Substitutions in an antibody Fv against a Bacillus NYN domain protein

The target was an NYN domain-containing protein from Bacillus sp. UMB0728: MGGFRMKKRAAILIDEMNAIKQIHKLGIEGINPWKVFFQTVEKIYINKPTDYRFYGAVISKSLDPERNRKRSRFFNRLSRDGIKVKEGFVVLDHKGALVEKGVDVQLSLDLLELSLKGFDEVIVFSADGDLVPAVHRAQRNGTIVKAILSKNVPAGHLSEAVDEIIRLEDVISHIPSDHKSVRQKKIPNNYKECGVA

The starting antibody Fv, VH and VL, was: VH: QVQLVQSGAEVKKPGASVKLSCKASGYTFTSYHMNWVRQAPGQGLEWIGRINPKTGFKSYAQKFQGRATLTADESTSTAYMELSSLRSEDTAVYFCARTEKGDYTFFIAYWGQGTLVTVSS VL: DIQMTQSPSSLSASVGDRVTITCRASQSIIERLNWYQQKPGKAPKLLIYAANSLASGVPSRFSGSGSGTDFTLTISSLQPEDFATYYCQQSLTVYRTFGQGTKVEIK

This is the structural model for those sequences.
């Protein structure tokens, strides 16, 4: 079954944890609301009907009921803004630290699924090289794949696999200042490449 | 040192097809996109299309959609461009050119020497 | 497709002259604009990428400026080897397009 599909569609997939790490290195605490970020990317780089997808984890009520409540409220606000929220979960590792699970897998599966549905292009806000197999599969299905990446992120396998790169700094520069909160301490500007090219 | 060495000049009659080759060396062939660009005598540059040699994904300028076919052979590090239903206005020098990455932008940087295709009756 | 329009189509200049070539995009391409030099019988050579970034080995007399829809290539002091045709090219979309070219000739 594949008789009818939406013509000229795009999607933006944001890995919350990866995205926040990159944004912090630019001296920005956060973007509020996230809808403004999605709309900025769509307006400048896509200019066609675009699905907005946000990938983040939620801690269970049994582990932390207050954090669960806050995360659920945040995710509900994203949904009201028309953003499809894809939830992972949080577990304790062997040292008792909280670790996100399920986010990378869901994003990879969605990238493949969107390509099978005939999406023209998918933009991924992540620097995770583990996405490369999904990127290649989407490309083989005829989908253009782009990544949002900061210059402060070492060049890696994902940057080599995508069809184009959208510089995070360029997107941020088009977001009004009242939607960006400034970090109290500057992020060091001395990271090094991780042995790629 | 990146090198792109193209096949020799071709003379064709209208209605025929031509298949040009571009052999790459000095880099990992599947890590960079390959473009094809042509230039008719006395005219400007015209982008034909681009292929990702890793995945086989192709993009064509609308003018060439349905007539041009881009392929790549990883085992020989060779890109190919086939143009069908040739006409006299297809007479041009055809270049292969590799995409480069810099400052997180993609641009065409390394060019082959060009192949002249002449279409005459 | 994004159309790229260069001005002028040709110009005559003397060695030592300051030369300015403009390029206009049919829609905003941000800074995704490249400049190429081509001499007769040769493949194009990259001069500038991302509007104002000088390619490796290109003399500092070449500079680029602009963003959005309007871009400029400047040669601060024209040299004998700079008589050539210059092309702009947008790289915002995967469907690259070139300007029609500007021929710089000896006066």
């Amino acid at each position: 079954m594949g008789g009818f599909r939406m013509k000229k569609r795009a999607a933006i997939l944001i890995d919350e944890m990866n995205a926040i790490k990159q944004i912090h290195k630019l001296g920005i605490e956060g973007i509020n609301p996230w809808k403004v970020f999605f709309q900025t990317v769509e307006k400048i780089y896509i200019n066609k009907p675009t699905d907005y997808r946000f990938y983040g984890a939620v801690i269970s009520k049994s582990l932390d009921p207050e954090r669960n409540r806050k995360r659920s409220r945040f995710f509900n606000r994203l949904s009201r803004d028309g953003i499809k929220v894809k939830e992972g979960f949080v577990v304790l590792d062997h040292k008792g630290a909280l670790v996100e699970k399920g986010v990378d897998v869901q994003l990879s599966l969605d990238l493949l699924e969107l390509s099978l549905k005939g999406f023209d292009e998918v933009i991924v806000f992540s620097a995770d090289g583990d996405l490369v197999p999904a990127v290649h599969r989407a490309q083989r299905n005829g989908t253009i794949v782009k990544a949002i990446l900061s210059k402060n992120v070492p060049a890696g396998h994902l940057s080599e696999a995508v069809d184009e790169i959208i510089r995070l700094e360029d997107v941020i520069s088009h977001i009004p200042s009242d939607h960006k909160s400034v970090r109290q301490k500057k992020i060091p500007n001395n990271y090094k490449e991780c042995g790629v090219a | 040192q990146v090198q792109l060495v193209q096949s020799g000049a071709e003379v064709k009659k209208p209605g025929a097809s031509v298949k040009l080759s571009c052999k790459a060396s000095g880099y990992t062939f599947t890590s960079y996109h390959m473009n094809w660009v042509r230039q008719a005598p006395g005219q400007g540059l015209e982008w034909i299309g681009r292929i990702n040699p890793k995945t086989g994904f192709k993009s064509y300028a609308q003018k060439f959609q349905g007539r041009a076919t881009l392929t790549a052979d990883e085992s020989t590090s060779t890109a190919y461009m086939e143009l069908s239903s040739l006409r006299s206005e297809d007479t041009a020098v055809y270049f292969c050119a590799r995409t480069e990455k810099g400052d997180y932008t993609f641009f065409i940087a390394y060019w082959g020497q060009g192949t002249l295709v002449t279409v005459s009756s | 497709d994004i159309q790229m329009t260069q001005s002028p189509s040709s110009l005559s200049a003397s060695v030592g002259d300051r030369v300015t070539i403009t390029c206009r995009a049919s829609q905003s391409i941000i800074e995704r604009l490249n400049w190429y030099q081509q001499k007769p019988g040769k493949a194009p050579k990259l001069l500038i990428y991302a509007a104002n970034s000088l390619a490796s080995g290109v003399p500092s007399r070449f500079s680029g400026s602009g963003s959005g829809t309007d871009f400029t290539l400047t040669i601060s002091s024209l040299q004998p080897e700079d008589f050539a045709t210059y092309y702009c090219q947008q790289s915002l979309t995967v469907y690259r397009t070139f300007g029609q070219g500007t021929k710089v000739e000896i006066k």

Antibody residues carry H: or L: for the heavy or light chain, and unprefixed residues belong to the target. Numbering is sequential along each chain rather than by an antibody scheme. All structures and outcomes here were computed, and none was tested in the lab.

The site centered on the target stretch from Asp163 to Arg167, mostly a strand. In the starting model, H:Arg50 and L:Arg96 formed salt bridges with Glu164, and H:Asp103 paired with Lys151 and Arg167. CDR-H2 lay against the helix bearing His136, Gln139 and Arg140, while the light chain reached Ile44 and Tyr45 on another helix. Each round was built on the best design so far, called the reference, and compared with it.

Round 1 combined H:H33F + H:F57A + H:F106K, and predicted binding was stronger. In CDR-H1, H:Phe33 kept the histidine's contact with Asp163 and added Val162. In CDR-H2, H:Ala57 still touched Gln139 but gave up Gly142 and Ile144. In CDR-H3, H:Phe106 had rested on Asp163, Glu164 and Ile165, whereas the lysine hydrogen bonded to the backbone of Ser159, Glu160 and Val162. Backbone carbonyls near a helix end are good partners for an ammonium group, so this was a plausible source of the gain, though the substitutions were not separated.

Elsewhere, H:Arg50 gained a salt bridge to Asp163 and H:Asn52 a hydrogen bond to Gln139, while H:Tyr104 lost its contacts with Leu149, Val153 and Ile165. All three substitutions went into the reference.

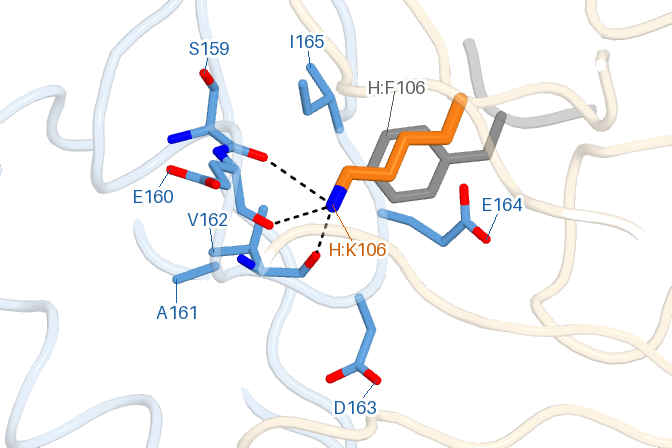
H:F106K beside target residues Ser159 to Ile165, with the old side chain gray, the new one orange and the target blue. These views use one predicted model apiece and draw its polar contacts as dashes; a bond that most other predictions lack is treated as absent in the text.

In round 2, L:T93Y underperformed in silico. This CDR-L3 threonine had only grazed Glu164, and the tyrosine made similarly marginal contact with Tyr45 and Asn47. The larger ring apparently found little to bury itself against, but the contacts gave no clear reason for the decline. The threonine stayed.

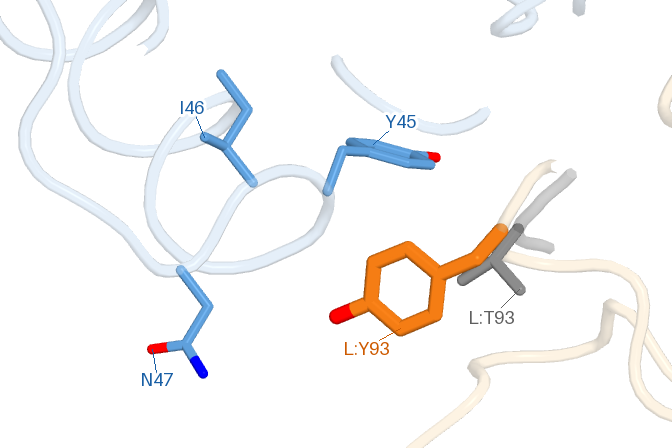
L:T93Y with the target's Tyr45, Ile46 and Asn47.

Round 3 brought H:Y104Q + H:K106W, both in CDR-H3, and was computed to be strongly unfavorable. H:Tyr104 had lain against Lys151 and Arg167, whose long, cationic side chains suit an aromatic face, while glutamine only brushed Arg167 and Asp170. Tryptophan at H:106 sat on Glu164 and Ile165 without the lysine's backbone hydrogen bonds. H:Lys54 gained a salt bridge to Glu160, but the links from H:Arg50 to Asp163 and from H:Asn52 to Gln139 disappeared. Either substitution could have been responsible, and neither was kept.

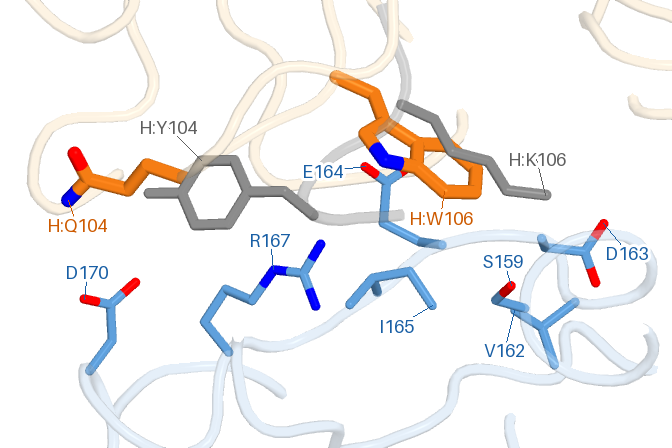
H:Y104Q + H:K106W near the target's Asp163, Glu164, Ile165, Arg167 and Asp170.

Round 4 changed another CDR-H3 residue, H:K101L, and outperformed the reference in silico. The lysine had formed a salt bridge with Glu160, and leucine instead settled against Ser159 and Ile165. H:Asp103 gained salt bridges to Lys151 and Arg167, and H:Tyr104 returned to Leu149, although H:Arg50 lost some packing on Asp163. Surface salt bridges often contribute little because water competes for both charges, so covering the nonpolar Ile165 may have been worth more and may have seated the loop better. H:Leu101 was carried forward.

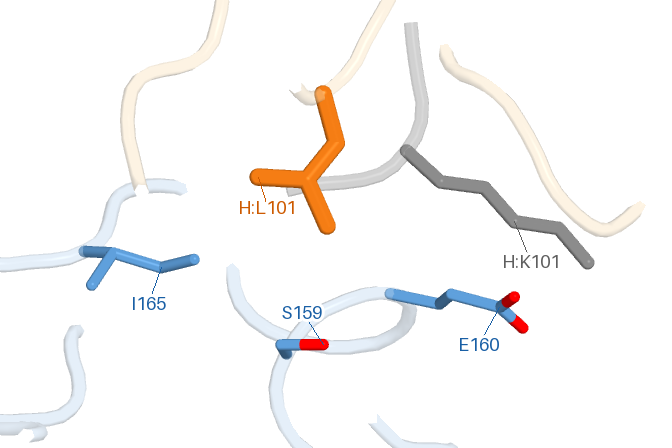
H:K101L with the target's Ser159, Glu160 and Ile165.

With L:V94M in round 5, predicted binding was much weaker. This CDR-L3 valine had fitted against Ile144 and Glu164, and with methionine the complex could no longer be placed reliably. Since both residues are hydrophobic, shape was the likelier issue, with a long, flexible chain replacing a compact, branched one. That remained an inference, as there were no trustworthy new contacts to inspect. Valine was retained.

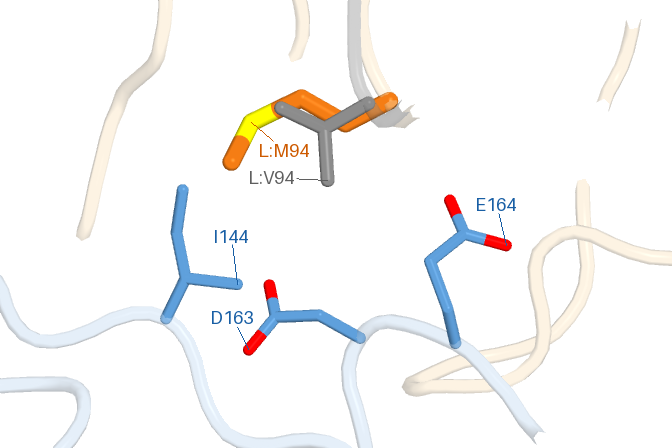
L:V94M laid onto the earlier design's pose, near the target's Ile144, Asp163 and Glu164.

Round 6 paired H:N52R + H:T55S in CDR-H2 and was computed to be unfavorable. Arginine traded the asparagine's hydrogen bond to Gln139 for bonds to His136 and the Ala161 backbone. Serine hydrogen bonded to Gln139 and the Arg140 backbone but lost the threonine's packing against Arg140. Meanwhile, H:Arg50 let go of Glu164 and the Asp163 backbone, and H:Asp103 lost Lys151. The new local bonds seemingly failed to compensate for those losses, and the pair was dropped.

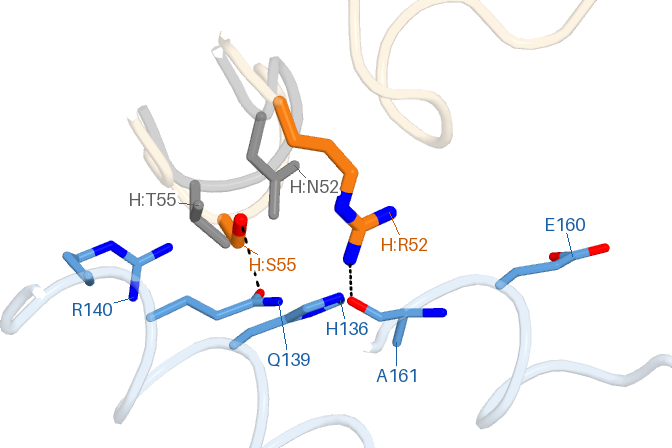
H:N52R + H:T55S with the target's His136, Gln139, Arg140 and Ala161.

In round 7, H:N52D + L:I30W underperformed badly in silico. H:Asn52 had bonded to Gln139, and L:Ile30 in CDR-L1 had rested on Ile44 and Tyr45. The variant yielded no dependable binding geometry. Aspartate might have been unwelcome facing an acidic surface, or tryptophan might have been too bulky, but the round could not distinguish these possibilities. Neither was adopted.

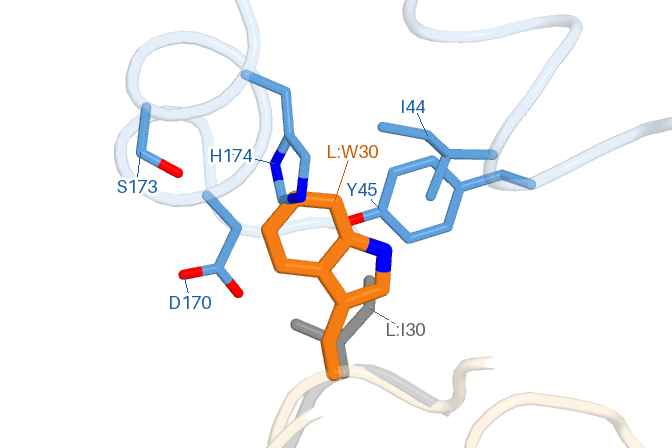
L:I30W laid onto the earlier design's pose, near the target's Ile44, Tyr45, Asp170 and His174.

Round 8 tried L:R96K in CDR-L3, and predicted binding was weaker. Lysine kept the salt bridge with Glu164, yet H:Arg50 lost its bonds to Glu164 and the Asp163 backbone, and H:Asp103 lost Lys151. Arginine's flat guanidinium can donate hydrogen bonds in several directions and may have organized this charged cluster in a way lysine could not. Preserving the charge was not enough, so arginine stayed.

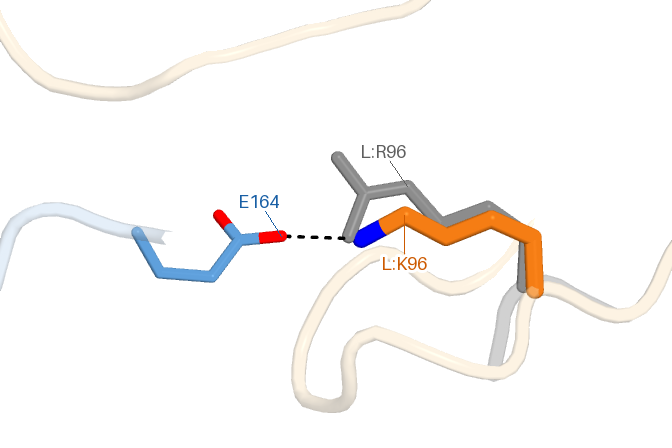
L:R96K beside the target's Glu164.

Round 9 introduced L:I30L + L:L92F, which was computed to be favorable. L:Leu30 kept Tyr45 and exchanged Ile44 for Asp170. In CDR-L3, L:Phe92 covered both Ile44 and Tyr45, where leucine had reached only Tyr45. A broad aromatic face suits such a hydrophobic patch, and the two residues may have shared the surface more effectively. Their individual contributions were unknown, and both joined the reference.

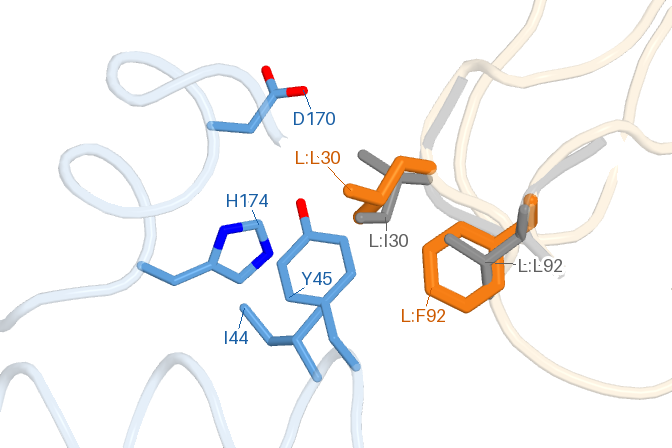
L:I30L + L:L92F with the target's Ile44, Tyr45, Asp170 and His174.

For H:L101I + L:V94K in round 10, predicted binding was far weaker. H:Leu101 had contacted Ile165, and L:Val94 had contacted Ile144 and Glu164, but the variant's placement was too uncertain to interpret. Lysine might look like a partner for Glu164, yet it also puts a long, charged chain beside Ile144. The result agreed with round 5, although the altered branching at H:101 could also have mattered. The reference was unchanged.

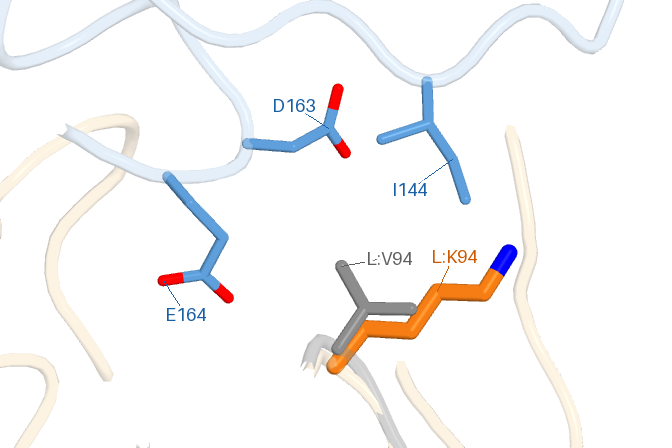
L:V94K laid onto the earlier design's pose, near the target's Ile144, Asp163 and Glu164.

Round 11, L:L30I + L:S91R + L:R96G, was computed to be very unfavorable. Isoleucine at L:30 kept Tyr45 but lost Asp170. Glycine at L:96 made no lasting contact, and L:Arg91 took up a salt bridge with Glu164, which the serine had scarcely reached. L:Arg32 also paired with Glu164, and CDR-H3 gained backbone hydrogen bonds. However, H:Arg50 lost Glu164 and the Asp163 backbone, and H:Lys54 lost its backbone bond with Arg140. Supplying the charge from other positions apparently did not reproduce the original arrangement, and the set was discarded.

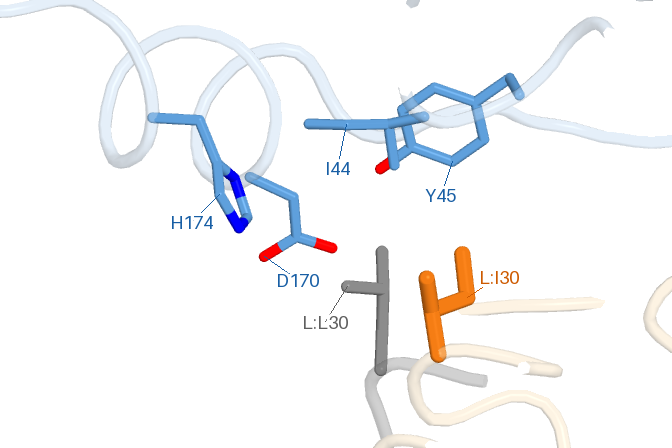
L:L30I with the target's Ile44, Tyr45, Asp170 and His174.

Round 12 restored two starting residues through H:K106F + L:F92L and underperformed by a wide margin in silico. Phenylalanine at H:106 returned to Asp163, Glu164 and Ile165, giving up the backbone hydrogen bonds, while leucine at L:92 lost Ile44. H:Tyr104 and L:Glu31 also stopped packing against Arg167. This supported the value of H:Lys106 and L:Phe92 together without apportioning it, and both remained.

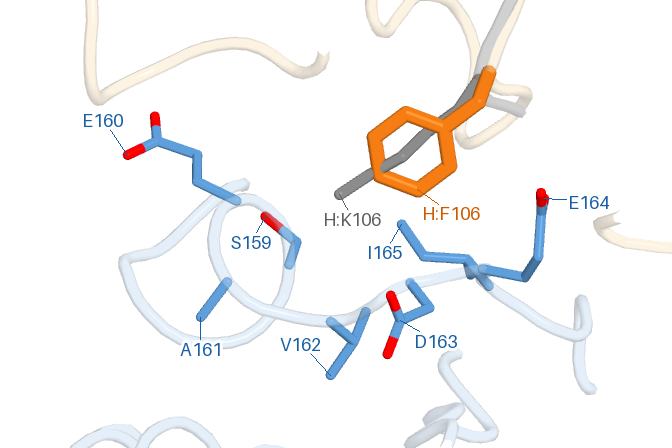
H:K106F beside target residues Ser159 to Ile165.

In round 13, H:Y104H left predicted binding much weaker. In this reference, the tyrosine lay among Leu149, Lys151, Ile165 and Arg167 and hydrogen bonded to the backbone of Lys151 and Val153. Histidine was modelled somewhere quite different, touching Ile44 and bonding to Tyr45 and His174. H:Leu101 lost Ile165, H:Asp103 lost Lys151, and H:Arg50 lost the Asp163 backbone. The smaller, more polar ring probably could not anchor CDR-H3 in the same place. Tyrosine was kept.

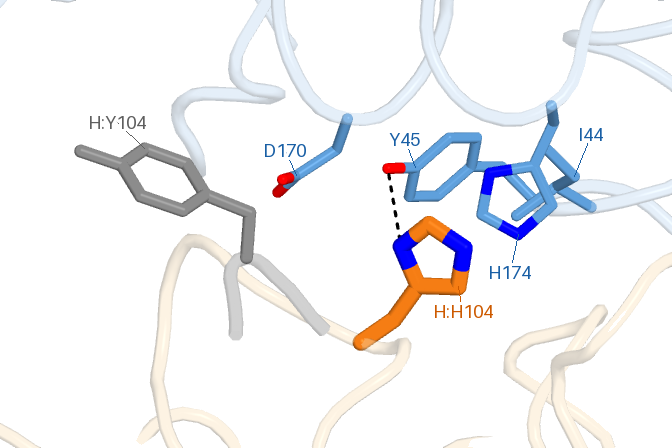
H:Y104H with the old binder laid onto the new pose, near the target's Ile44, Tyr45, Asp170 and His174.

Round 14 combined H:Y104F + L:R32G + L:R96H and was computed to be strongly unfavorable. Phenylalanine stayed with Leu149, Lys151 and Ile165 and touched Ser150, but lost Arg167 and, lacking a hydroxyl, the backbone bonds. Glycine in CDR-L1 removed a possible repulsion between L:Arg32 and Arg167, along with a hydrogen bond to the Ile165 backbone. L:His96 offered Glu164 a hydrogen bond in place of a salt bridge, and H:Arg50 lost its salt bridge with Asp163. Each substitution sacrificed a polar interaction, so none could be singled out. All were rejected.

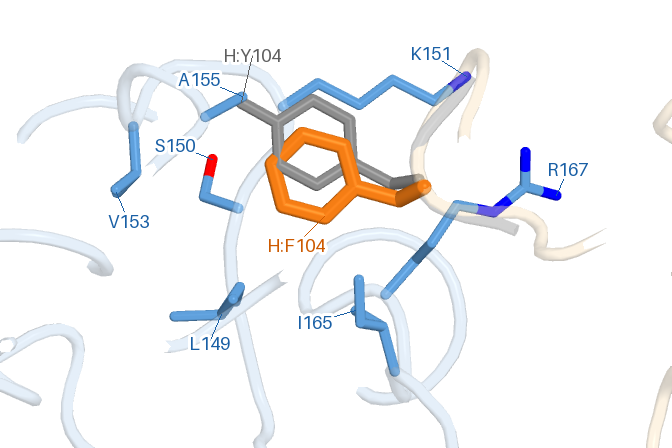
H:Y104F with the target's Leu149, Lys151, Val153, Ile165 and Arg167.

In round 15, H:F33M was computed to be roughly neutral. Methionine leaned on Asp163 as phenylalanine had, suggesting that a ring was not essential here. H:Arg50 lost its bond to the Asp163 backbone and H:Leu101 lost Ile165, with little apparent cost, a reminder that a lost contact need not decide an outcome. The reference kept phenylalanine.

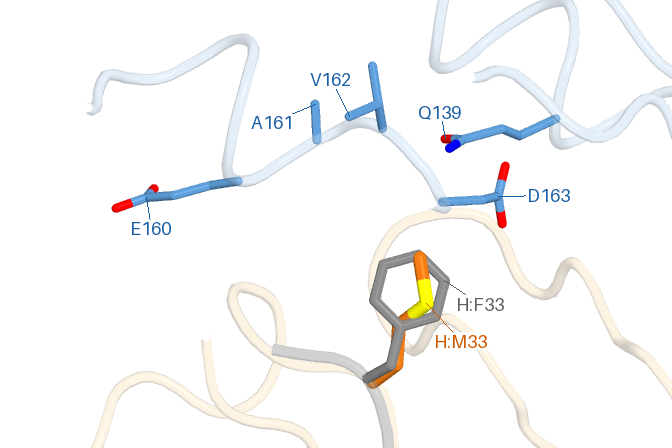
H:F33M with the target's Gln139, Val162 and Asp163.

Round 16, H:L101Q + L:V94L + L:R96Y, underperformed heavily in silico. It put a polar amide at the position facing Ile165, enlarged the residue beside Ile144 and removed a positive partner of Glu164. No credible pose emerged, so the contacts could not show which mattered most. None of the substitutions was kept.

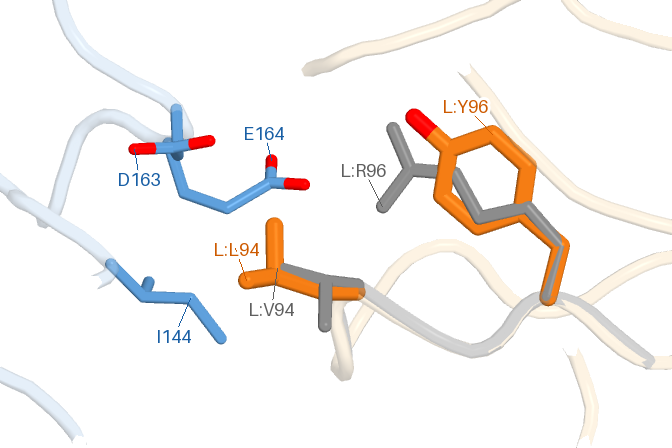
L:V94L + L:R96Y laid onto the earlier design's pose, near the target's Ile144, Asp163 and Glu164.

The best design overall was the round 9 reference, carrying H:H33F + H:F57A + H:K101L + H:F106K + L:I30L + L:L92F. Its predicted binding was much stronger than the starting design's, and its interface was modelled with confidence.

Its sequence was: VH: QVQLVQSGAEVKKPGASVKLSCKASGYTFTSYFMNWVRQAPGQGLEWIGRINPKTGAKSYAQKFQGRATLTADESTSTAYMELSSLRSEDTAVYFCARTELGDYTKFIAYWGQGTLVTVSS VL: DIQMTQSPSSLSASVGDRVTITCRASQSILERLNWYQQKPGKAPKLLIYAANSLASGVPSRFSGSGSGTDFTLTISSLQPEDFATYYCQQSFTVYRTFGQGTKVEIK

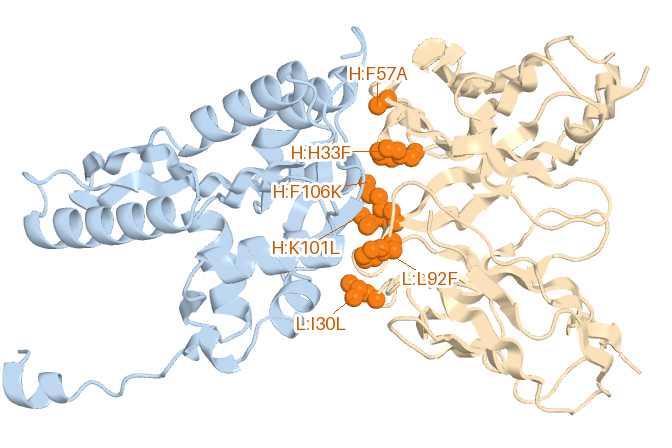
The whole final complex, with the target pale blue, the binder pale orange and side chains that differ from the start as orange spheres.

Against this target, the predictions favored arginines at H:50 and L:96 facing the acidic Asp163 and Glu164, with H:Asp103 opposite Lys151 and Arg167, although H:50 and H:103 were never varied. In CDR-H3, they favored tyrosine at H:104 for both packing and backbone hydrogen bonds, leucine at H:101 over Ile165, and lysine at H:106 toward the backbone around Ser159 to Val162. On the light chain, they favored compact valine at L:94 beside Ile144, and leucine at L:30 with phenylalanine at L:92 over Ile44 and Tyr45. H:33 accepted either phenylalanine or methionine, and H:Asn52 with H:Thr55 remained the preferred pair against Gln139.

The clearest things to avoid, each tested alone, were methionine at L:94, histidine at H:104, lysine at L:96 and tyrosine at L:93. Combinations that put an aromatic residue at H:106 or removed L:Arg96 were also consistently disfavored. Overall, the predictions favored closely fitted hydrophobic packing around an intact charged center.